Tuning an antibody Fv against a nonstructural protein

The starting design is an antibody Fv whose VH and VL domains sit against the helices and tail of a nonstructural protein.

Target: MKFQIYAIRDIHTGFMSPTVDQNDACAMRNFAHAVRNPSSLMNSHTADYQLFQLGTYDVDTGEIVPCVPRLVVAGSSLEV

Starting design: VH: EVQLQQSGPELVQPGASVKISCKTSGYDFTKHYLHWVKQSHGKSLEWIGGIFAGFDETSYKQSFKDKATLTVDKSSSTAYMELNSLTSEDSAVYYCATNRLAYWGQGTLVTVSA VL: DILLTQSPAILSVSPGERVSFSCRASQSVYKNLHWFQQRINGSPRLLIEYASTLASGIPSRFSGSGSGTDFTLTINSVESEDIADYYCQQRGSSPRTFGSGTKLEIK

The predicted pose of the binder on its target:
């Protein structure tokens, strides 16, 4: 079974630690939660953060296949 | 090119409901909030709510929670807003707009007759 | 809800004059403050994002400044096509809110 590798990019400092989610919808929902956290710098500076897909992860074999980083959604697109 | 095309004007009686459509094109409908905004005659803009088709989330301003219902049809990239139990206070122009409000529909005039 | 107070309600100026619009937030929105223009019978048009970033296609005579609670939109040389209502909007805290607007009139 293949999962996707995602990371949040701070446009000023670069990519944050990667995470694994099943698909874009799950990753976007988790990113939206982070953007809405009032204790987070992402909440006050939403335009500085972007969610990228970096590759795939096979949970059965442990294989990681990188891709050209793909913009999934901008933090500003998730403001309510 | 991003386009938001709204349904035409509505003249309705008090107590009725109305459903306004907003057909989008030129962008990925599942990657952005779509917002609805009310503008009463001679008054400022008021955010009603937003919907994110990418993970089926709706958010409403508290004063509109019992007034408005937001839905989407992903296959046609169309958003809908239903307004219920209409009163004269609901007479306004209603806009749909993208999440940064960079692109707006042309507006839908709703007139609730006395 | 964050209240945005725009002043004055009406600005009346001559062509070529510099004009400034004020927007004050009831609490800090950092830089998440945006400006819109609405001409008569038109939809709102985004002018400035994030306090100072000029939106695509907007003439350079428009500029924005401020952070926190006090924000200013400036037109450095008003033209007749700038007759419109101007609104500020914040997205720093849900629900997003708009100011009451300032009408620009040209003498």
């Amino acid at each position: 079974m293949k999962f996707q590798i995602y990371a949040i990019r701070d446009i000023h400092t670069g990519f944050m630690s990667p995470t694994v989610d099943q698909n874009d919808a799950c990753a976007m929902r988790n990113f939206a939660h982070a953007v809405r956290n009032p204790s987070s710098l992402m909440n006050s500076h939403t335009a500085d953060y972007q969610l990228f897909q970096l590759g795939t992860y096979d949970v059965d074999t442990g294989e990681i296949v990188p891709c050209v980083p793909r913009l999934v959604v901008a933090g500003s697109s998730l403001e309510v | 090119e991003v386009q938001l095309q709204q349904s035409g004007p509505e003249l309705v009686q008090p107590g009725a409901s109305v459903k306004i459509s907003c057909k989008t094109s030129g962008y990925d409908f599942t990657k952005h909030y779509l917002h609805w905004v009310k503008q009463s005659h001679g008054k400022s803009l008021e955010w009603i709510g937003g919907i994110f088709a990418g993970f089926d989330e709706t958010s409403y301003k508290q004063s509109f929670k019992d007034k408005a219902t937001l839905t989407v049809d992903k296959s046609s990239s169309t958003a809908y807003m239903e307004l219920n139990s209409l009163t004269s206070e609901d007479s306004a122009v209603y806009y749909c707009a993208t999440n940064r409000l960079a692109y707006w529909g042309q507006g839908t005039l709703v007139t609730v007759s006395a | 809800d964050i209240l945005l107070t725009q002043s004055p309600a009406i600005l009346s100026v001559s062509p070529g004059e510099r004009v400034s619009f004020s927007c004050r937030a009831s609490q800090s929105v950092y830089k998440n403050l945006h400006w819109f223009q609405q001409r008569i019978n038109g939809s709102p048009r985004l002018l400035i994002e994030y306090a100072s970033t000029l939106a695509s296609g907007i003439p350079s005579r428009f500029s924005g400044s401020g952070s926190g609670t006090d924000f200013t939109l400036t037109i450095n040389s008003v033209e007749s096509e700038d007759i419109a209502d101007y609104y500020c909007q914040q997205r720093g805290s849900s629900p997003r809110t708009f100011g009451s607007g300032t009408k620009l009139e040209i003498k």

Numbering runs sequentially along each chain, and residues without a VH or VL label belong to the target. VH F52 and F55 cover the helical patch around M28, while VH E57 pairs with R36. VH Y33 lies along the tail, where VL residues also reach E79 and V80. All structures and binding outcomes here come from computed predictions, with nothing measured. Each mutant is compared with the template, the best design so far.

1. Problem: What does Y to M at position 50 of VL do? Solution: The mutant outperforms the start in silico and becomes the template. The CDR-L2 tyrosine touches A47 and hydrogen-bonds to E79, whereas methionine has no steady partner. VH Y33 gains contact with E79, while VH N99 and VL Y30 lose their packing. The tail may settle differently, but these contacts do not clearly explain the gain.

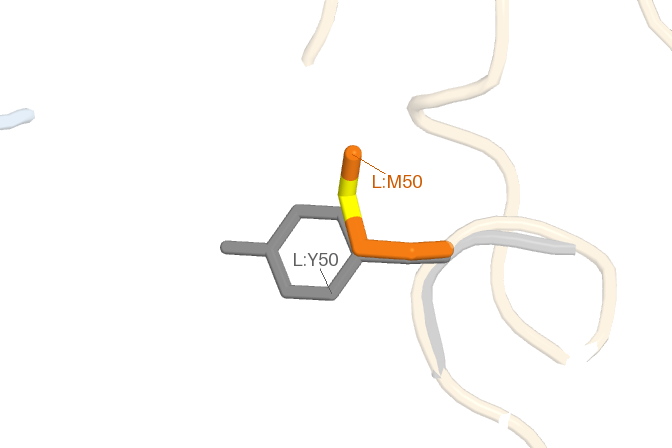
VL Y to M at position 50, with the old side chain gray and the new one orange; target residues, blue in close-ups, are too distant to appear. Dashes in these pictures mark polar contacts in a single prediction; a bond that most other predictions lack is treated as absent in the text.

2. Problem: How does R to K at position 100 of VH fare? Solution: It matches the template in silico and is not kept. Both side chains are positive, and neither steadily engages the target from this CDR-H3 site.

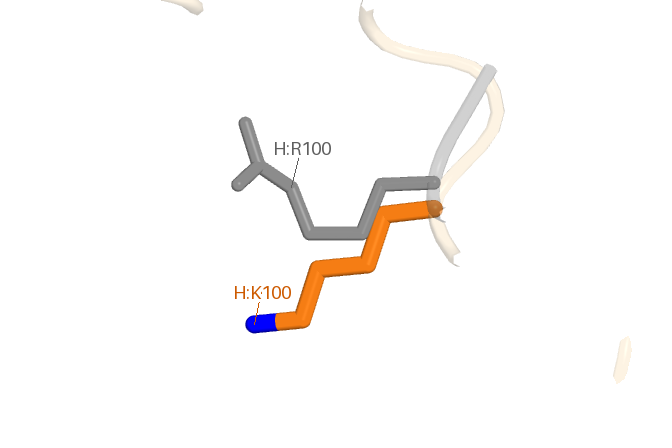
VH R to K at position 100, with no target residue near enough to draw.

3. Problem: What follows from G to L at position 54 of VH? Solution: This mutant underperforms badly in silico, with no reliable pose. The CDR-H2 glycine just grazes A25 and M28. Leucine may crowd that helix or strain a turn that needs glycine's flexibility.

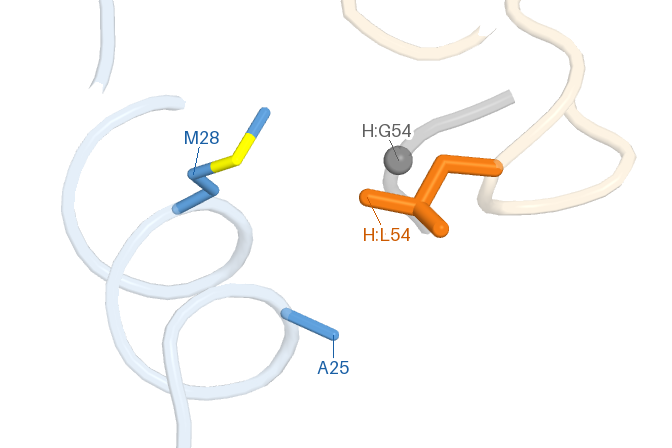
VH G to L at position 54, near A25 and M28.

4. Problem: What about E to R at position 57 of VH? Solution: It underperforms by a wide margin in silico and cannot be placed confidently. Glutamate forms a salt bridge from CDR-H2 to R36, so arginine probably turns attraction into repulsion.

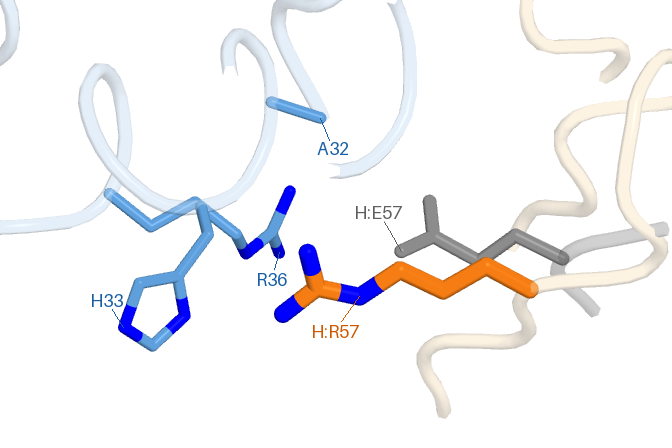
VH E to R at position 57, near A32, H33 and R36.

5. Problem: How do G to H at position 54 of VH and N to H at position 32 of VL combine? Solution: The pair underperforms severely in silico, leaving the pose uncertain. VL N32 has no steady contact in the template. Bulk beside A25 and M28 is again a suspect, though the two effects cannot be separated.

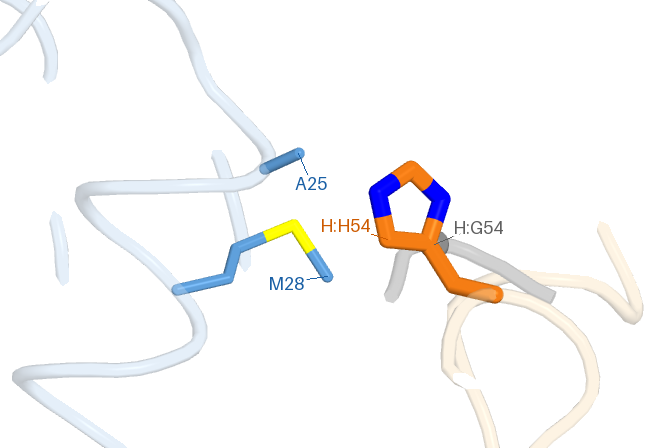
VH G to H at position 54, near A25 and M28.

6. Problem: What comes of F to V at position 55 and N to L at position 99 of VH, with R to G at position 91 of VL? Solution: In silico the mutant greatly underperforms, and no dependable complex emerges. VH F55 covers M28, R29 and A32, while the other two only brush the target at or near its tail. Losing the ring is a plausible cause, but this mutant does not isolate it.

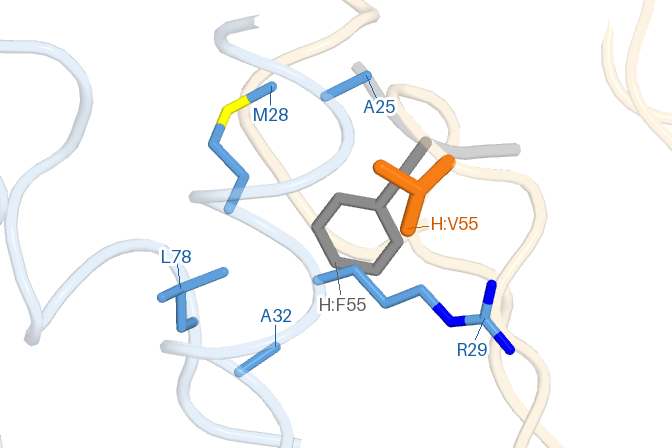
VH F to V at position 55, near M28, R29 and A32.

7. Problem: What is the effect of Y to L at position 33 of VH? Solution: Leucine underperforms sharply in silico, without a trustworthy pose. The CDR-H1 tyrosine hydrogen-bonds to R36 and lies against L78, E79 and V80. Leucine offers neither a polar group nor a broad, flat face, so hydrophobicity alone seems insufficient.

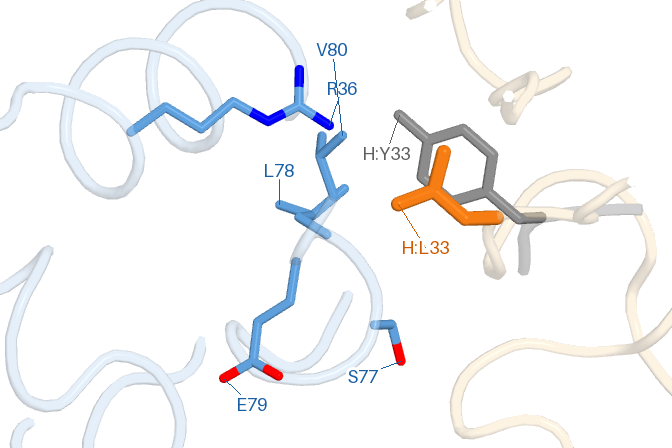
VH Y to L at position 33, near R36 and L78 to V80.

8. Problem: What happens with F to L at position 52 and F to W at position 55 of VH? Solution: Together they underperform heavily in silico, and the binding mode is unresolved. Both phenylalanines meet M28, with VH F52 also reaching L78. Shrinking one and enlarging the other may spoil a close fit, though either could be responsible.

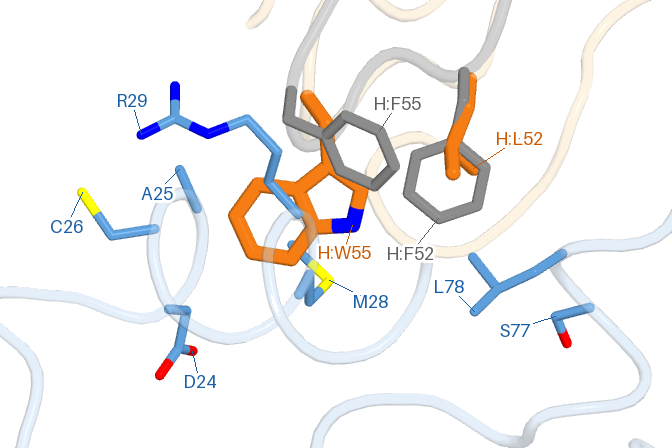
VH F to L at position 52 and F to W at position 55, overlaid on the template pose near M28, R29 and L78.

9. Problem: How do K to S at position 31 and R to K at position 100 of VH fare with A to K at position 55 of VL? Solution: The mutant outperforms the template in silico, and all three mutations carry forward. VH K31 contacts M28 and V72, including a backbone hydrogen bond to the latter, but sits near the positive R70. Serine rests on V73 instead, perhaps relieving repulsion. The other two sites have no steady contacts, and only the position 100 mutation has been tested alone, without effect.

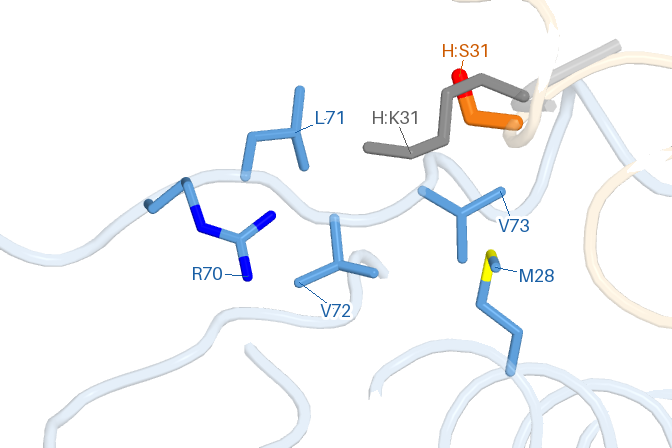
VH K to S at position 31, near R70, V72 and V73.

10. Problem: What do Y to W at position 33 and F to V at position 52 of VH produce? Solution: The result underperforms drastically in silico, with no convincing pose. The original rings flank L78, and valine is probably too short to span it and M28. Tryptophan's own effect cannot be read from this pair.

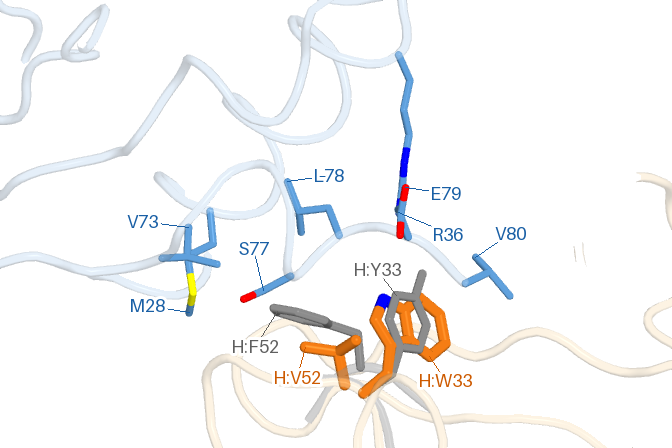
VH Y to W at position 33 and F to V at position 52, overlaid on the template pose near M28, R36 and L78.

11. Problem: How does S to I at position 31 of VH compare? Solution: It underperforms in silico. Serine sits against V73, whereas isoleucine only skims M28, V72, V73 and S77. The branched side chain seems to add bulk without finding a pocket.

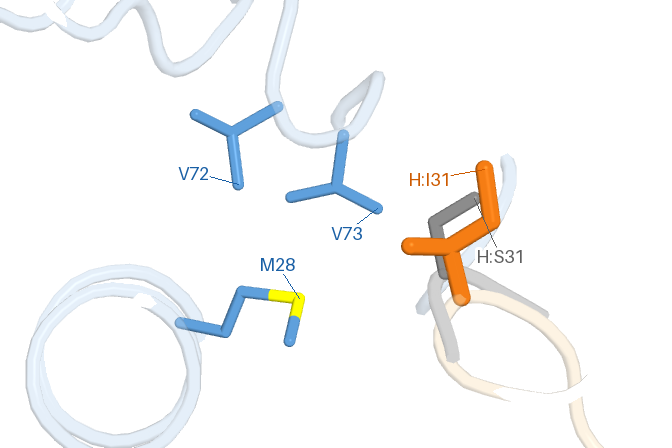
VH S to I at position 31, near M28, V72 and V73.

12. Problem: What does F to Y at position 52 of VH change? Solution: Tyrosine underperforms by far in silico, and its placement is unreliable. Only a hydroxyl is added, suggesting that the nonpolar space at M28 and L78 lacks room or a hydrogen-bond partner for it.

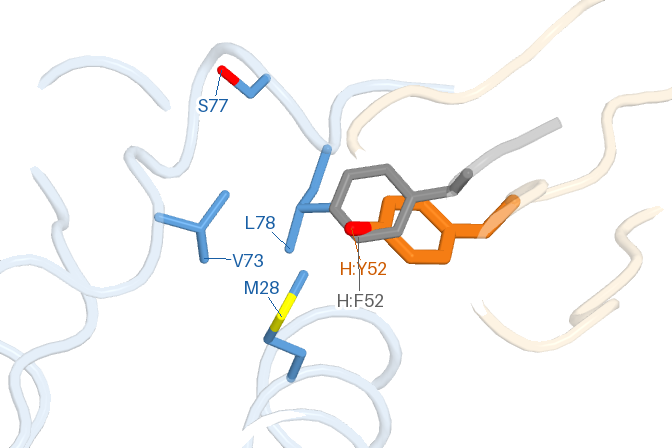
VH F to Y at position 52, near M28 and L78.

13. Problem: And F to Q at position 55 of VH? Solution: The mutant strongly underperforms in silico, yielding no credible pose. Phenylalanine now spans A25, M28, R29 and A32, a largely nonpolar helix face that a flexible, polar amide probably covers poorly.

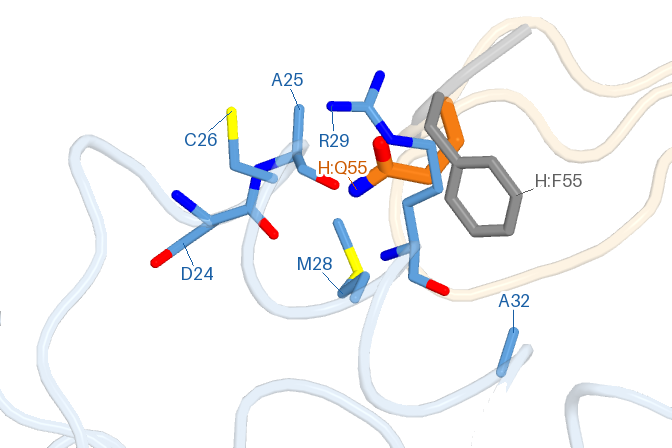
VH F to Q at position 55, overlaid on the template pose near A25, M28, R29 and A32.

14. Problem: What results from Y to W at position 33 of VH with Y to G at position 30 of VL? Solution: This pair outperforms the template in silico and replaces it. Tryptophan keeps the packing on L78, E79 and V80, trading the R36 hydrogen bond for one to the L78 backbone. VH H35 and S59 gain contact with V80, while VL R91 loses a salt bridge to E79. VL position 30 has no steady contact either way, so tryptophan is the likelier contributor, though unproven. This also casts suspicion on the valine in mutant 10.

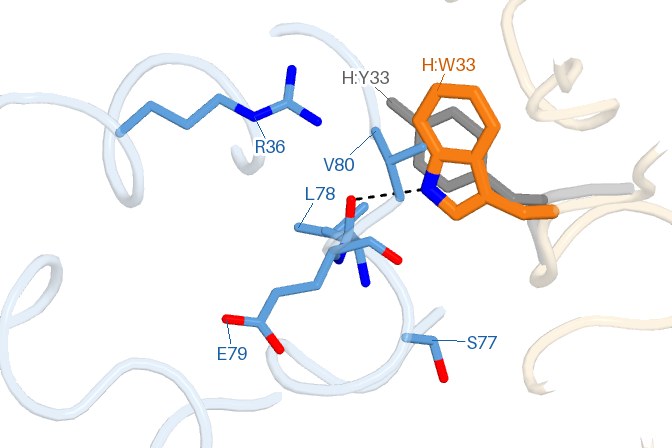
VH Y to W at position 33, near R36 and L78 to V80.

15. Problem: What about S to L at position 94 of VL? Solution: Leucine outperforms serine in silico, giving a new template. The CDR-L3 serine has no steady contact, but leucine reaches V80, and VL R91 gains a hydrogen bond to that residue's backbone. Enclosing the nonpolar valine more fully probably steadies the tail.

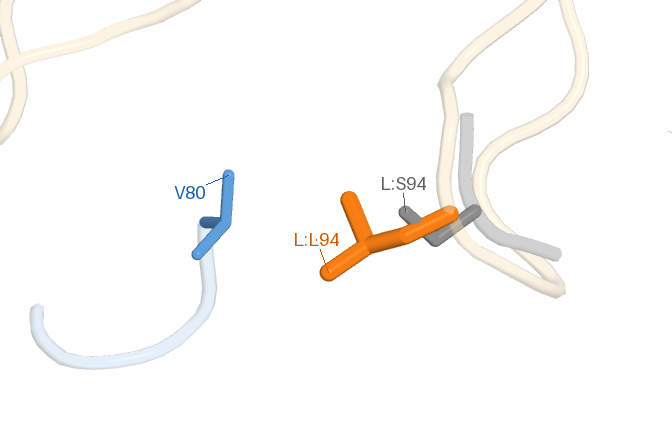
VL S to L at position 94, near V80.

16. Problem: How does VH respond to D to V at position 28, F to L at position 52 and G to A at position 54? Solution: In silico, the mutant underperforms substantially. VH position 28 loses its faint touch on V72, leucine merely grazes R36 and L78, and alanine brushes only M28. VH F55 also loses A25. Looser packing on the helix is a likely cause, with no single mutation isolated.

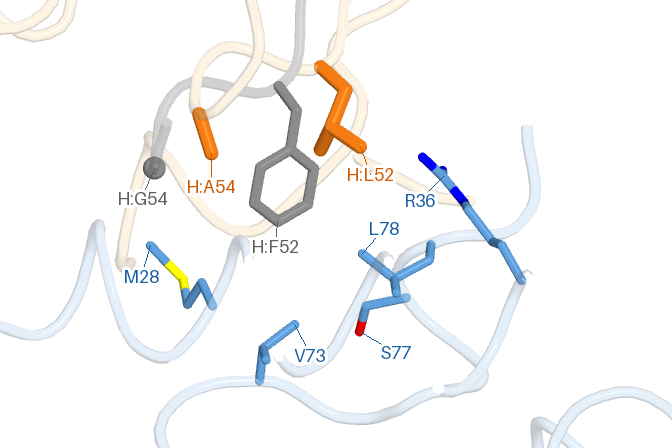
VH F to L at position 52 and G to A at position 54, near M28, R36 and L78.

17. Problem: What follows from W to M at position 33 and S to R at position 59 of VH, plus R to Q at position 96 of VL? Solution: The trio underperforms dramatically in silico. Methionine retains only V80, losing the L78 hydrogen bond and most of the tail packing. The new arginine still meets V80 but brings positive charge near R36. VL positions 91 and 96 both lose their hydrogen bonds to the V80 backbone. Any of these changes could contribute.

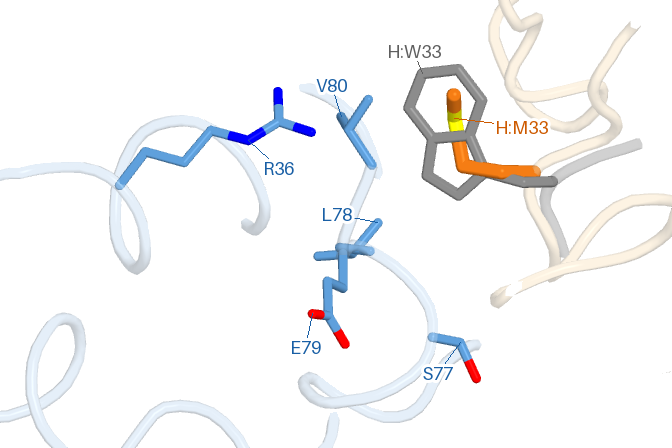
VH W to M at position 33, near L78, E79 and V80.

18. Problem: What does F to V at position 55 of VH do alone? Solution: It underperforms by a large margin in silico. Valine keeps A25 but loses M28, R29 and A32, and VL R91 loses its hydrogen bond to V80. As with glutamine, the ring's broad coverage appears hard to replace.

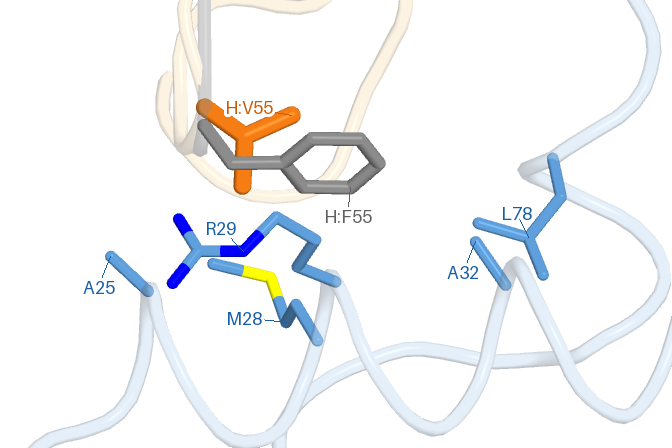
VH F to V at position 55, near A25, M28, R29 and A32.

The best design is mutant 15, which far outperforms the start in silico and has a confidently predicted interface. It carries VH S31, W33 and K100 with VL G30, M50, K55 and L94.

Final design: VH: EVQLQQSGPELVQPGASVKISCKTSGYDFTSHWLHWVKQSHGKSLEWIGGIFAGFDETSYKQSFKDKATLTVDKSSSTAYMELNSLTSEDSAVYYCATNKLAYWGQGTLVTVSA VL: DILLTQSPAILSVSPGERVSFSCRASQSVGKNLHWFQQRINGSPRLLIEMASTLKSGIPSRFSGSGSGTDFTLTINSVESEDIADYYCQQRGSLPRTFGSGTKLEIK

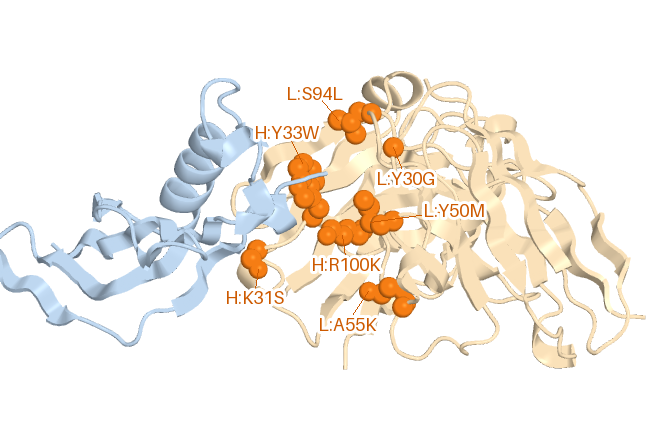
The final complex, with the target pale blue, the binder pale orange and mutated side chains as orange spheres.

The predictions favor a binder that holds both the M28 helix and the tail from L78 to V80. On the helix side, they favor phenylalanine at VH 52 and 55, glycine at VH 54, and a negative side chain at VH 57 facing R36. Along the tail, they favor a large aromatic at VH 33, with tryptophan in the best design. V80 is enclosed by VH W33, H35, W47 and S59 and VL L94, while VL R91 and R96 hydrogen-bond to its backbone. Small, neutral serine suits VH 31 beside V73. The predictions disfavor smaller or more polar replacements for the key rings, bulk at VH 31 or 54, and positive charge near R36 and possibly R70.